# Swaps in a minibinder against a Bacillales lipoprotein

The target was the host cell surface-exposed lipoprotein from Bacillales.

Target sequence: MKVPDSHYPKVLTWWGSGTFFTNSTVSQKQAVAMAEQYLSFMAFSKSGLIDQLEFEGFSTEDATYGVENISVDWQEQAVTKAEEYLDFMAFSRQGLIDQLVFEGFSKEHAAYAASQVGL

Starting binder sequence: MSKKPSLRKKANLVIRFVVGNSKMKELPEGKKEEMKKLVKEMMEGGSDKEIEKKLKKMKKLLKELPDEFFPKARKIVKKILENQ

Computed backbone of the complex, before any changes:
Amino acid sequence: MKVPDSHYPKVLTWWGSGTFFTNSTVSQKQAVAMAEQYLSFMAFSKSGLIDQLEFEGFSTEDATYGVENISVDWQEQAVTKAEEYLDFMAFSRQGLIDQLVFEGFSKEHAAYAASQVGL
Amino acid sequence: MSKKPSLRKKANLVIRFVVGNSKMKELPEGKKEEMKKLVKEMMEGGSDKEIEKKLKKMKKLLKELPDEFFPKARKIVKKILENQ
Repeated sequence: MKVPDSHYPKVLTWWGSGTFFTNSTVSQKQAVAMAEQYLSFMAFSKSGLIDQLEFEGFSTEDATYGVENISVDWQEQAVTKAEEYLDFMAFSRQGLIDQLVFEGFSKEHAAYAASQVGL
Repeated sequence: MSKKPSLRKKANLVIRFVVGNSKMKELPEGKKEEMKKLVKEMMEGGSDKEIEKKLKKMKKLLKELPDEFFPKARKIVKKILENQ
């Protein structure tokens, strides 16, 4: 048997099971979960998703934790958001880049996304 | 330490949940054009008072639609305007 879970003490380890307190609070775990829920519905920039979690009532620290502790391709998010914008209305290349930057995407990701959607 | 986002930045939360929403395709053409115009005006920005006026127009437009249209945008607009 592995090390027993004598472990209600702060020392420890892994006791086990699917319960765990190492490295995150309940609020931080909820921030991770909510960030994942938002990404299942639509594309976000990193800073835009942090802003959305803050709007939901998370502190900046917990919102940042939630977004930094998920695995996301932010460049691909920019492409998806660009596709959403072009389905919604017409843009010039620079107009689309400007809106994506306002959404919080880097200039490099916004330019990449504009090229990927044919602008 | 958190700072209050500008009203333009809060308005962008509304824009996100309108843009790309499949219910746009289900709108009557007049409502679709009204929504596109309003989103464009909100993206152009302006003073907080001008943006607040556009958010109030958005709230009114959303109330004219069936309740299942844009539920997240409705919640966000209401919360933003209640905090002004």

None of these binders was made or assayed, so all structures and binding effects are predictions.

## 1. Position 19

Swapping V to L at position 19, in the binder's first helix, was predicted to be harmful. Valine had nestled against target E84, Y85 and F88, whereas the leucine variant could not be placed reliably. The longer side chain may not have fitted there.

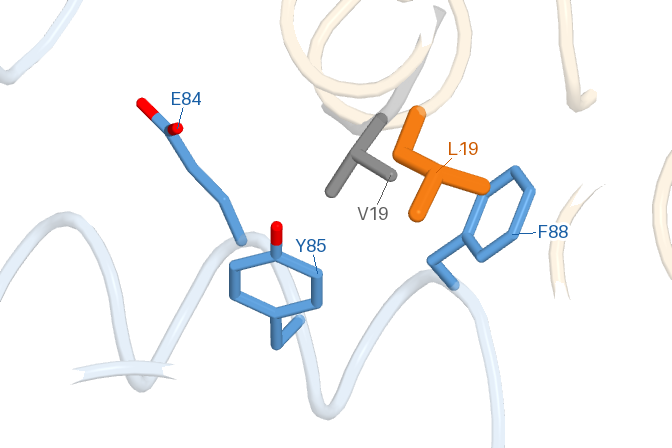
V to L at position 19, overlaid on the earlier pose, with the old side chain gray, the new one orange and target E84, Y85 and F88 blue. Each close-up shows one of several predicted models, with close polar atoms joined by dashes; the description keeps to bonds found in a majority of the models.

## 2. Position 36

The prediction for K to D at position 36, in helix 3, was harmful. Lysine had rested against target F88, and the variant's binding position was uncertain. Aspartate, short and charged, probably made a poor neighbor for an aromatic ring.

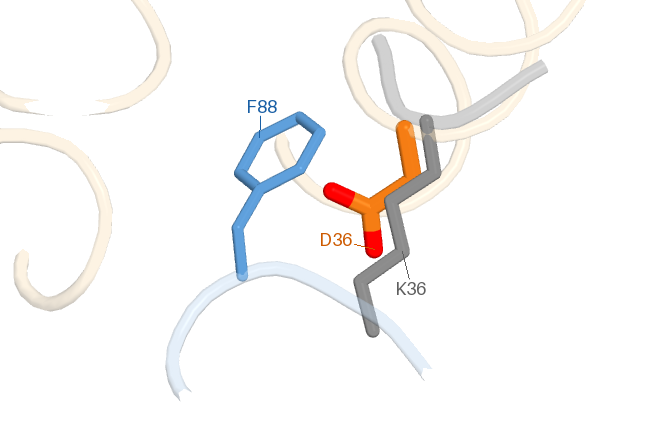
K to D at position 36, beside target F88.

## 3. Position 24

M to Y at position 24, in helix 2, was predicted to be helpful, and the variant became the reference, the design on which further swaps were made and judged. Both side chains lay against target F88. Tyrosine offered an aromatic partner, but the unchanged contact did not establish why it helped.

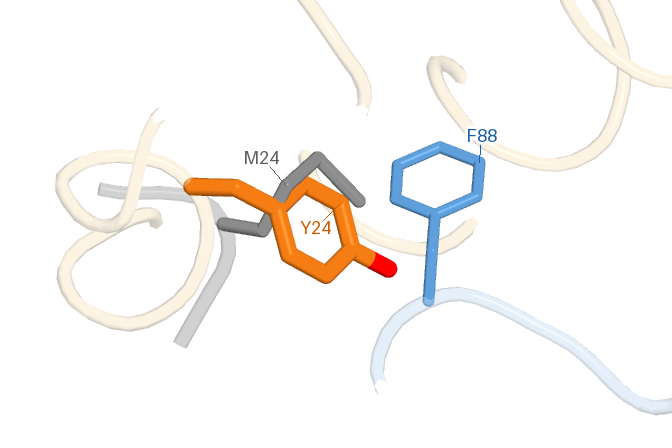
M to Y at position 24, next to target F88.

## 4. Position 36

On the reference carrying Y24, K to D at position 36 was predicted to be very harmful. Again no dependable complex emerged. Losing the hydrocarbon stretch that lysine laid against target F88 remained a plausible cause.

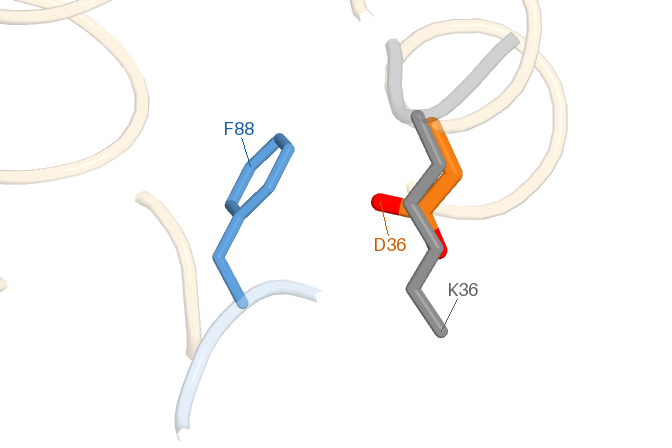
K to D at position 36, overlaid on the earlier pose, with target F88.

## 5. Position 20

This round swapped G to A at position 20, in helix 1, with a helpful predicted effect. Glycine had only grazed target F41, M42 and E84, while alanine settled against M42. The methyl group probably filled a small gap and may also have steadied the helix. A20 joined the reference.

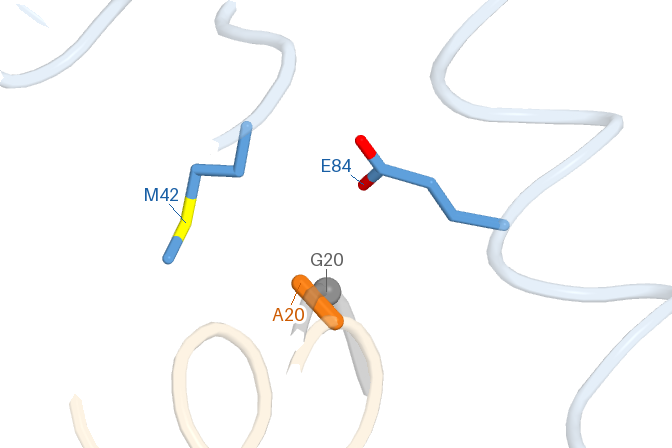
G to A at position 20, with target M42 and E84.

## 6. Position 24

Y to S at position 24 was predicted to be harmless, making little difference, and the reference kept Y24. Serine still touched target F88. An aromatic ring therefore seemed unnecessary here, at least with A20 present, and the earlier gain over methionine stayed unexplained.

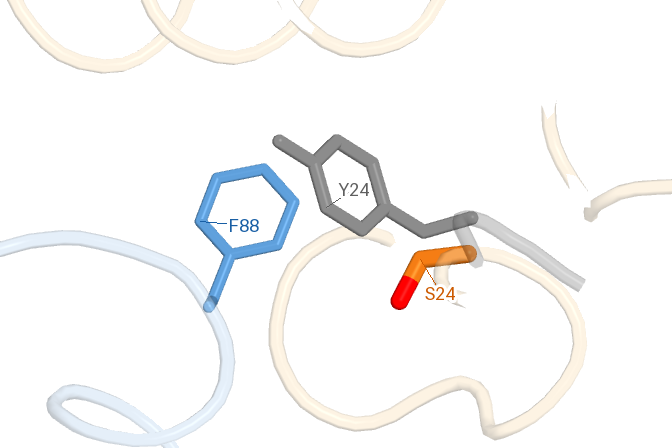
Y to S at position 24, beside target F88.

## 7. Position 20

A very harmful effect was predicted for A to F at position 20. Alanine had fitted against target M42, but the phenylalanine variant yielded no trustworthy arrangement. Together with round 5, this suggested room for a methyl group but not a bulky ring.

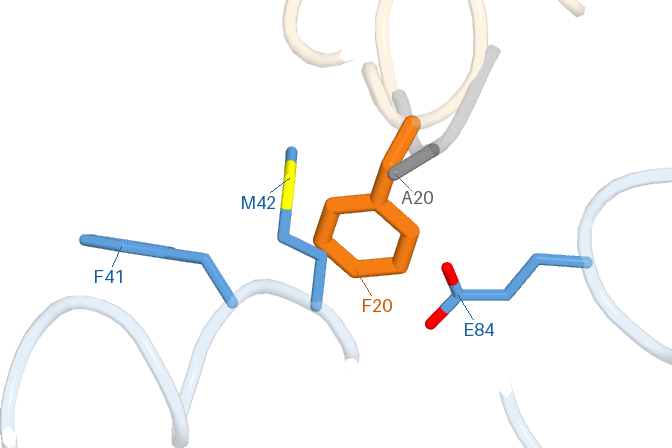
A to F at position 20, with target F41, M42 and E84.

## 8. Position 19

V to I at position 19 came out as harmful in the prediction. Isoleucine kept valine's contacts with target Y85 and F88 but lost the one with E84. Since leucine had also fared worse, this spot appeared sensitive to even one extra carbon.

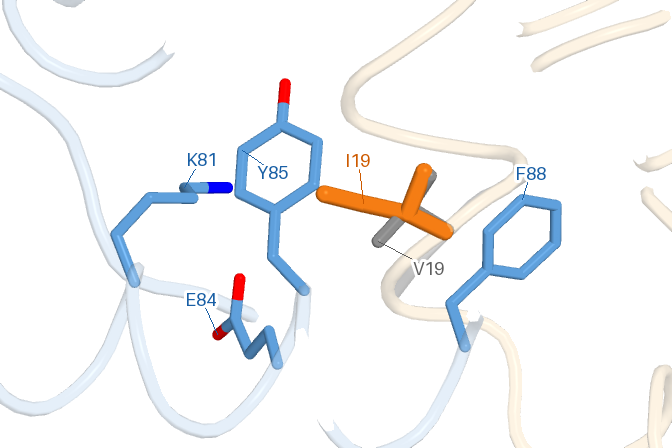
V to I at position 19, among target K81, E84, Y85 and F88.

## 9. Position 25

Swapping K to R at position 25, in helix 2, was predicted to be harmful. Either residue formed a salt bridge with target D87, but elsewhere binder K72 lost a hydrogen bond to target Y38. Arginine's broader charged group may have shifted the binder; the local contact alone did not explain the result.

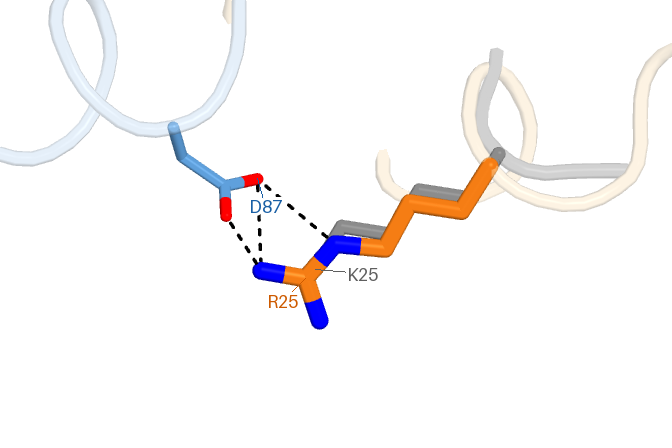
K to R at position 25, next to target D87.

## 10. Position 43

For M to Q at position 43, in helix 3, the predicted effect was very harmful. Methionine had lain against target M89, F91 and Q99, of which glutamine retained only Q99. Although similar in length, the polar amide apparently could not replace a hydrophobic side chain on this nonpolar patch.

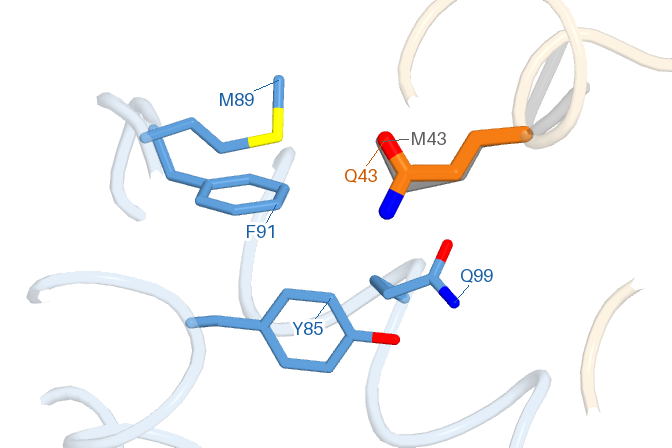
M to Q at position 43, with target Y85, M89, F91 and Q99.

## 11. Position 39

V to M at position 39, also in helix 3, was predicted to be very harmful. Contact with target F88 persisted, while binder M43 gained a contact with target Y85 and binder K72 lost its hydrogen bond to target Y38. These changes suggested that the longer side chain disturbed how the binder sat.

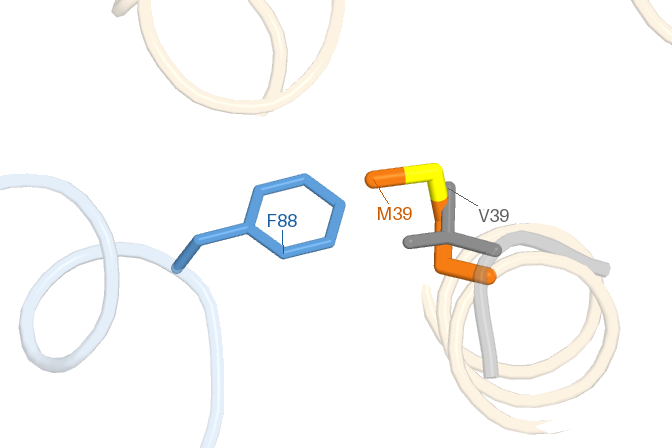
V to M at position 39, beside target F88.

## 12. Position 36

The swap of K to W at position 36 had a harmful predicted effect. Tryptophan reached target M89 as well as F88, which lysine had already touched. The added contact did not account for the decline, although lysine's flexibility or positive charge may have mattered, since aspartate also lacked both.

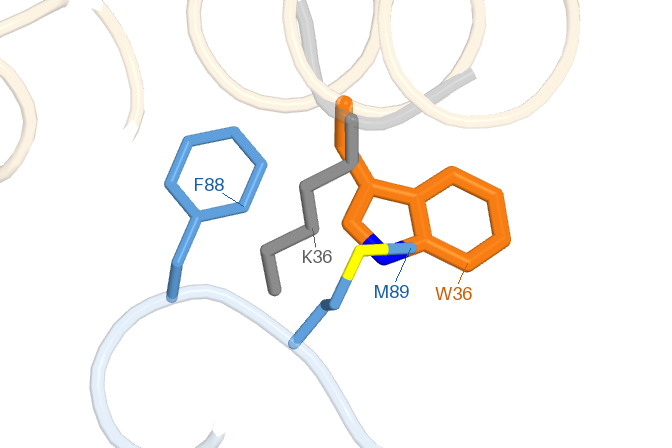
K to W at position 36, with target F88 and M89.

## 13. Position 13

L to F at position 13, in helix 1, was predicted to be helpful and was carried into the reference. Phenylalanine preserved leucine's contact with target F55 and extended to target D51. Elsewhere, binder Y24 gained a hydrogen bond to the backbone of target F88. The broad ring probably covered the target helix better.

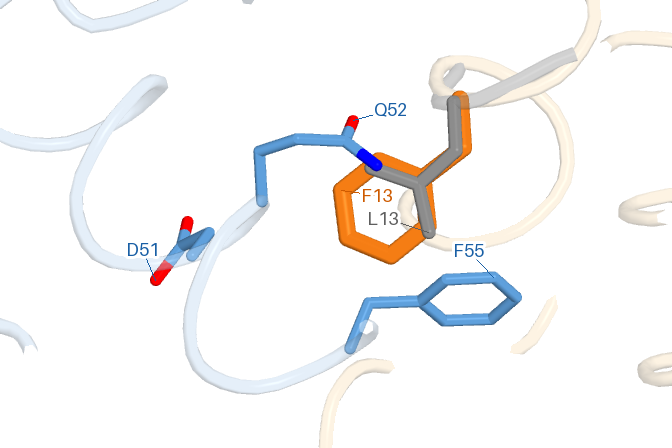
L to F at position 13, with target D51, Q52 and F55.

## 14. Position 16

A helpful effect was predicted for R to Q at position 16, in helix 1, and Q16 entered the reference. Arginine had touched target M42, F44 and G48 and formed a salt bridge with E103. Glutamine lay against target M42 and E103 and hydrogen-bonded to K81.

Neighboring contacts shifted too. Binder K9 traded its salt bridge with target D51 for packing against target F102, and binder N12 gained contact with target E103. Binder F13 moved from target F55 to G48, and binder I15 left target Y85. The smaller, neutral residue may have let helix 1 settle into a fit that outweighed the lost salt bridges.

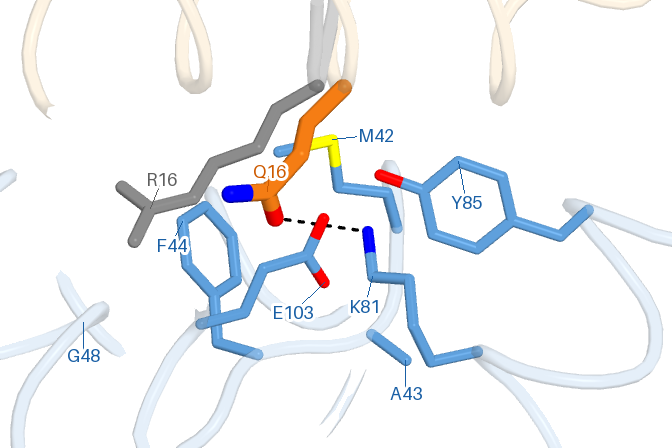
R to Q at position 16, with target residues including M42, F44, G48, K81 and E103.

## 15. Position 13

Predictions rated F to Y at position 13 harmless, about level with the reference, which retained F13. Phenylalanine had contacted target F44, G48 and D51. Tyrosine kept only D51 but added a hydrogen bond to it, so the polar gain may have offset the lost packing.

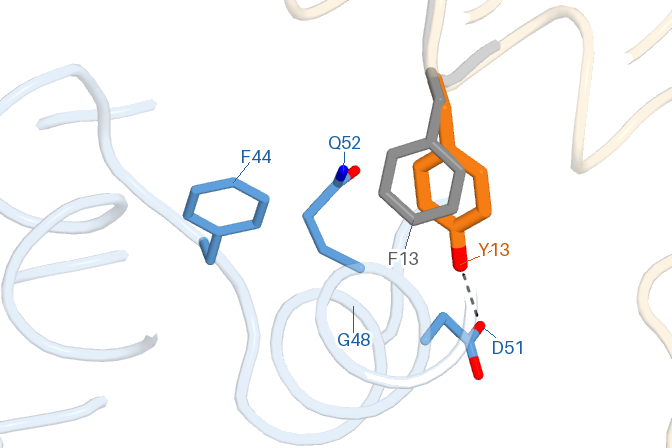
F to Y at position 13, among target F44, G48, D51 and Q52.

## 16. Position 72

K to Y at position 72, in helix 5, was predicted to be harmless but brought no clear gain, so K72 stayed. Lysine had by then rested against target F41, and tyrosine touched both F41 and Y38. Extra aromatic contact seemed to add little here.

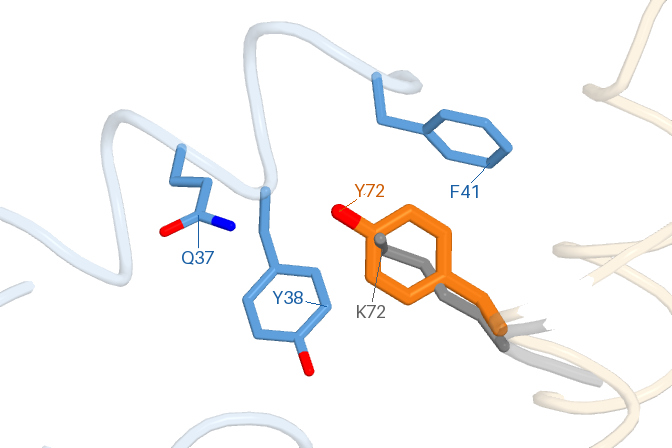
K to Y at position 72, with target Q37, Y38 and F41.

## The resulting design

The best design was the reference from round 14, which was predicted to be far better than the start and had a confidently modelled interface. It carried L to F at position 13, R to Q at position 16, G to A at position 20 and M to Y at position 24.

Final binder sequence: MSKKPSLRKKANFVIQFVVANSKYKELPEGKKEEMKKLVKEMMEGGSDKEIEKKLKKMKKLLKELPDEFFPKARKIVKKILENQ

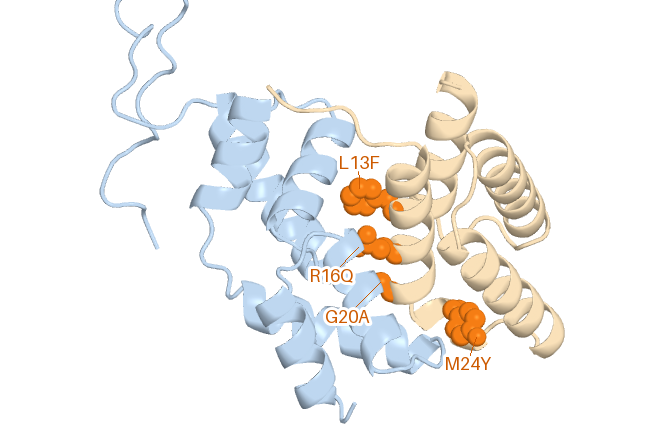
The final complex, with the target pale blue, the binder pale orange and side chains differing from the start as orange spheres.

## What the predictions favored

Along binder helix 1, the predictions favored an aromatic ring at 13 near target D51, glutamine over arginine at 16 near target K81 and E103, valine at 19 against target E84, Y85 and F88, and alanine at 20 against target M42. Binder N12 and F17 also sat in the interface but were never varied.

Around target F88, M89 and F91, the favored helix 3 residues were lysine at 36, compact valine at 39 and hydrophobic methionine at 43. Lysine was preferred to arginine at binder position 25, opposite target D87. Binder position 24 accepted tyrosine or serine, and 72 accepted lysine or tyrosine.

The predictions argued against residues larger than valine at 19 or 39, a bulky ring at 20, aspartate or tryptophan at 36, and a polar amide at 43. Overall, this target appeared to reward side chains sized to their space, and added contacts alone did not ensure better predicted binding.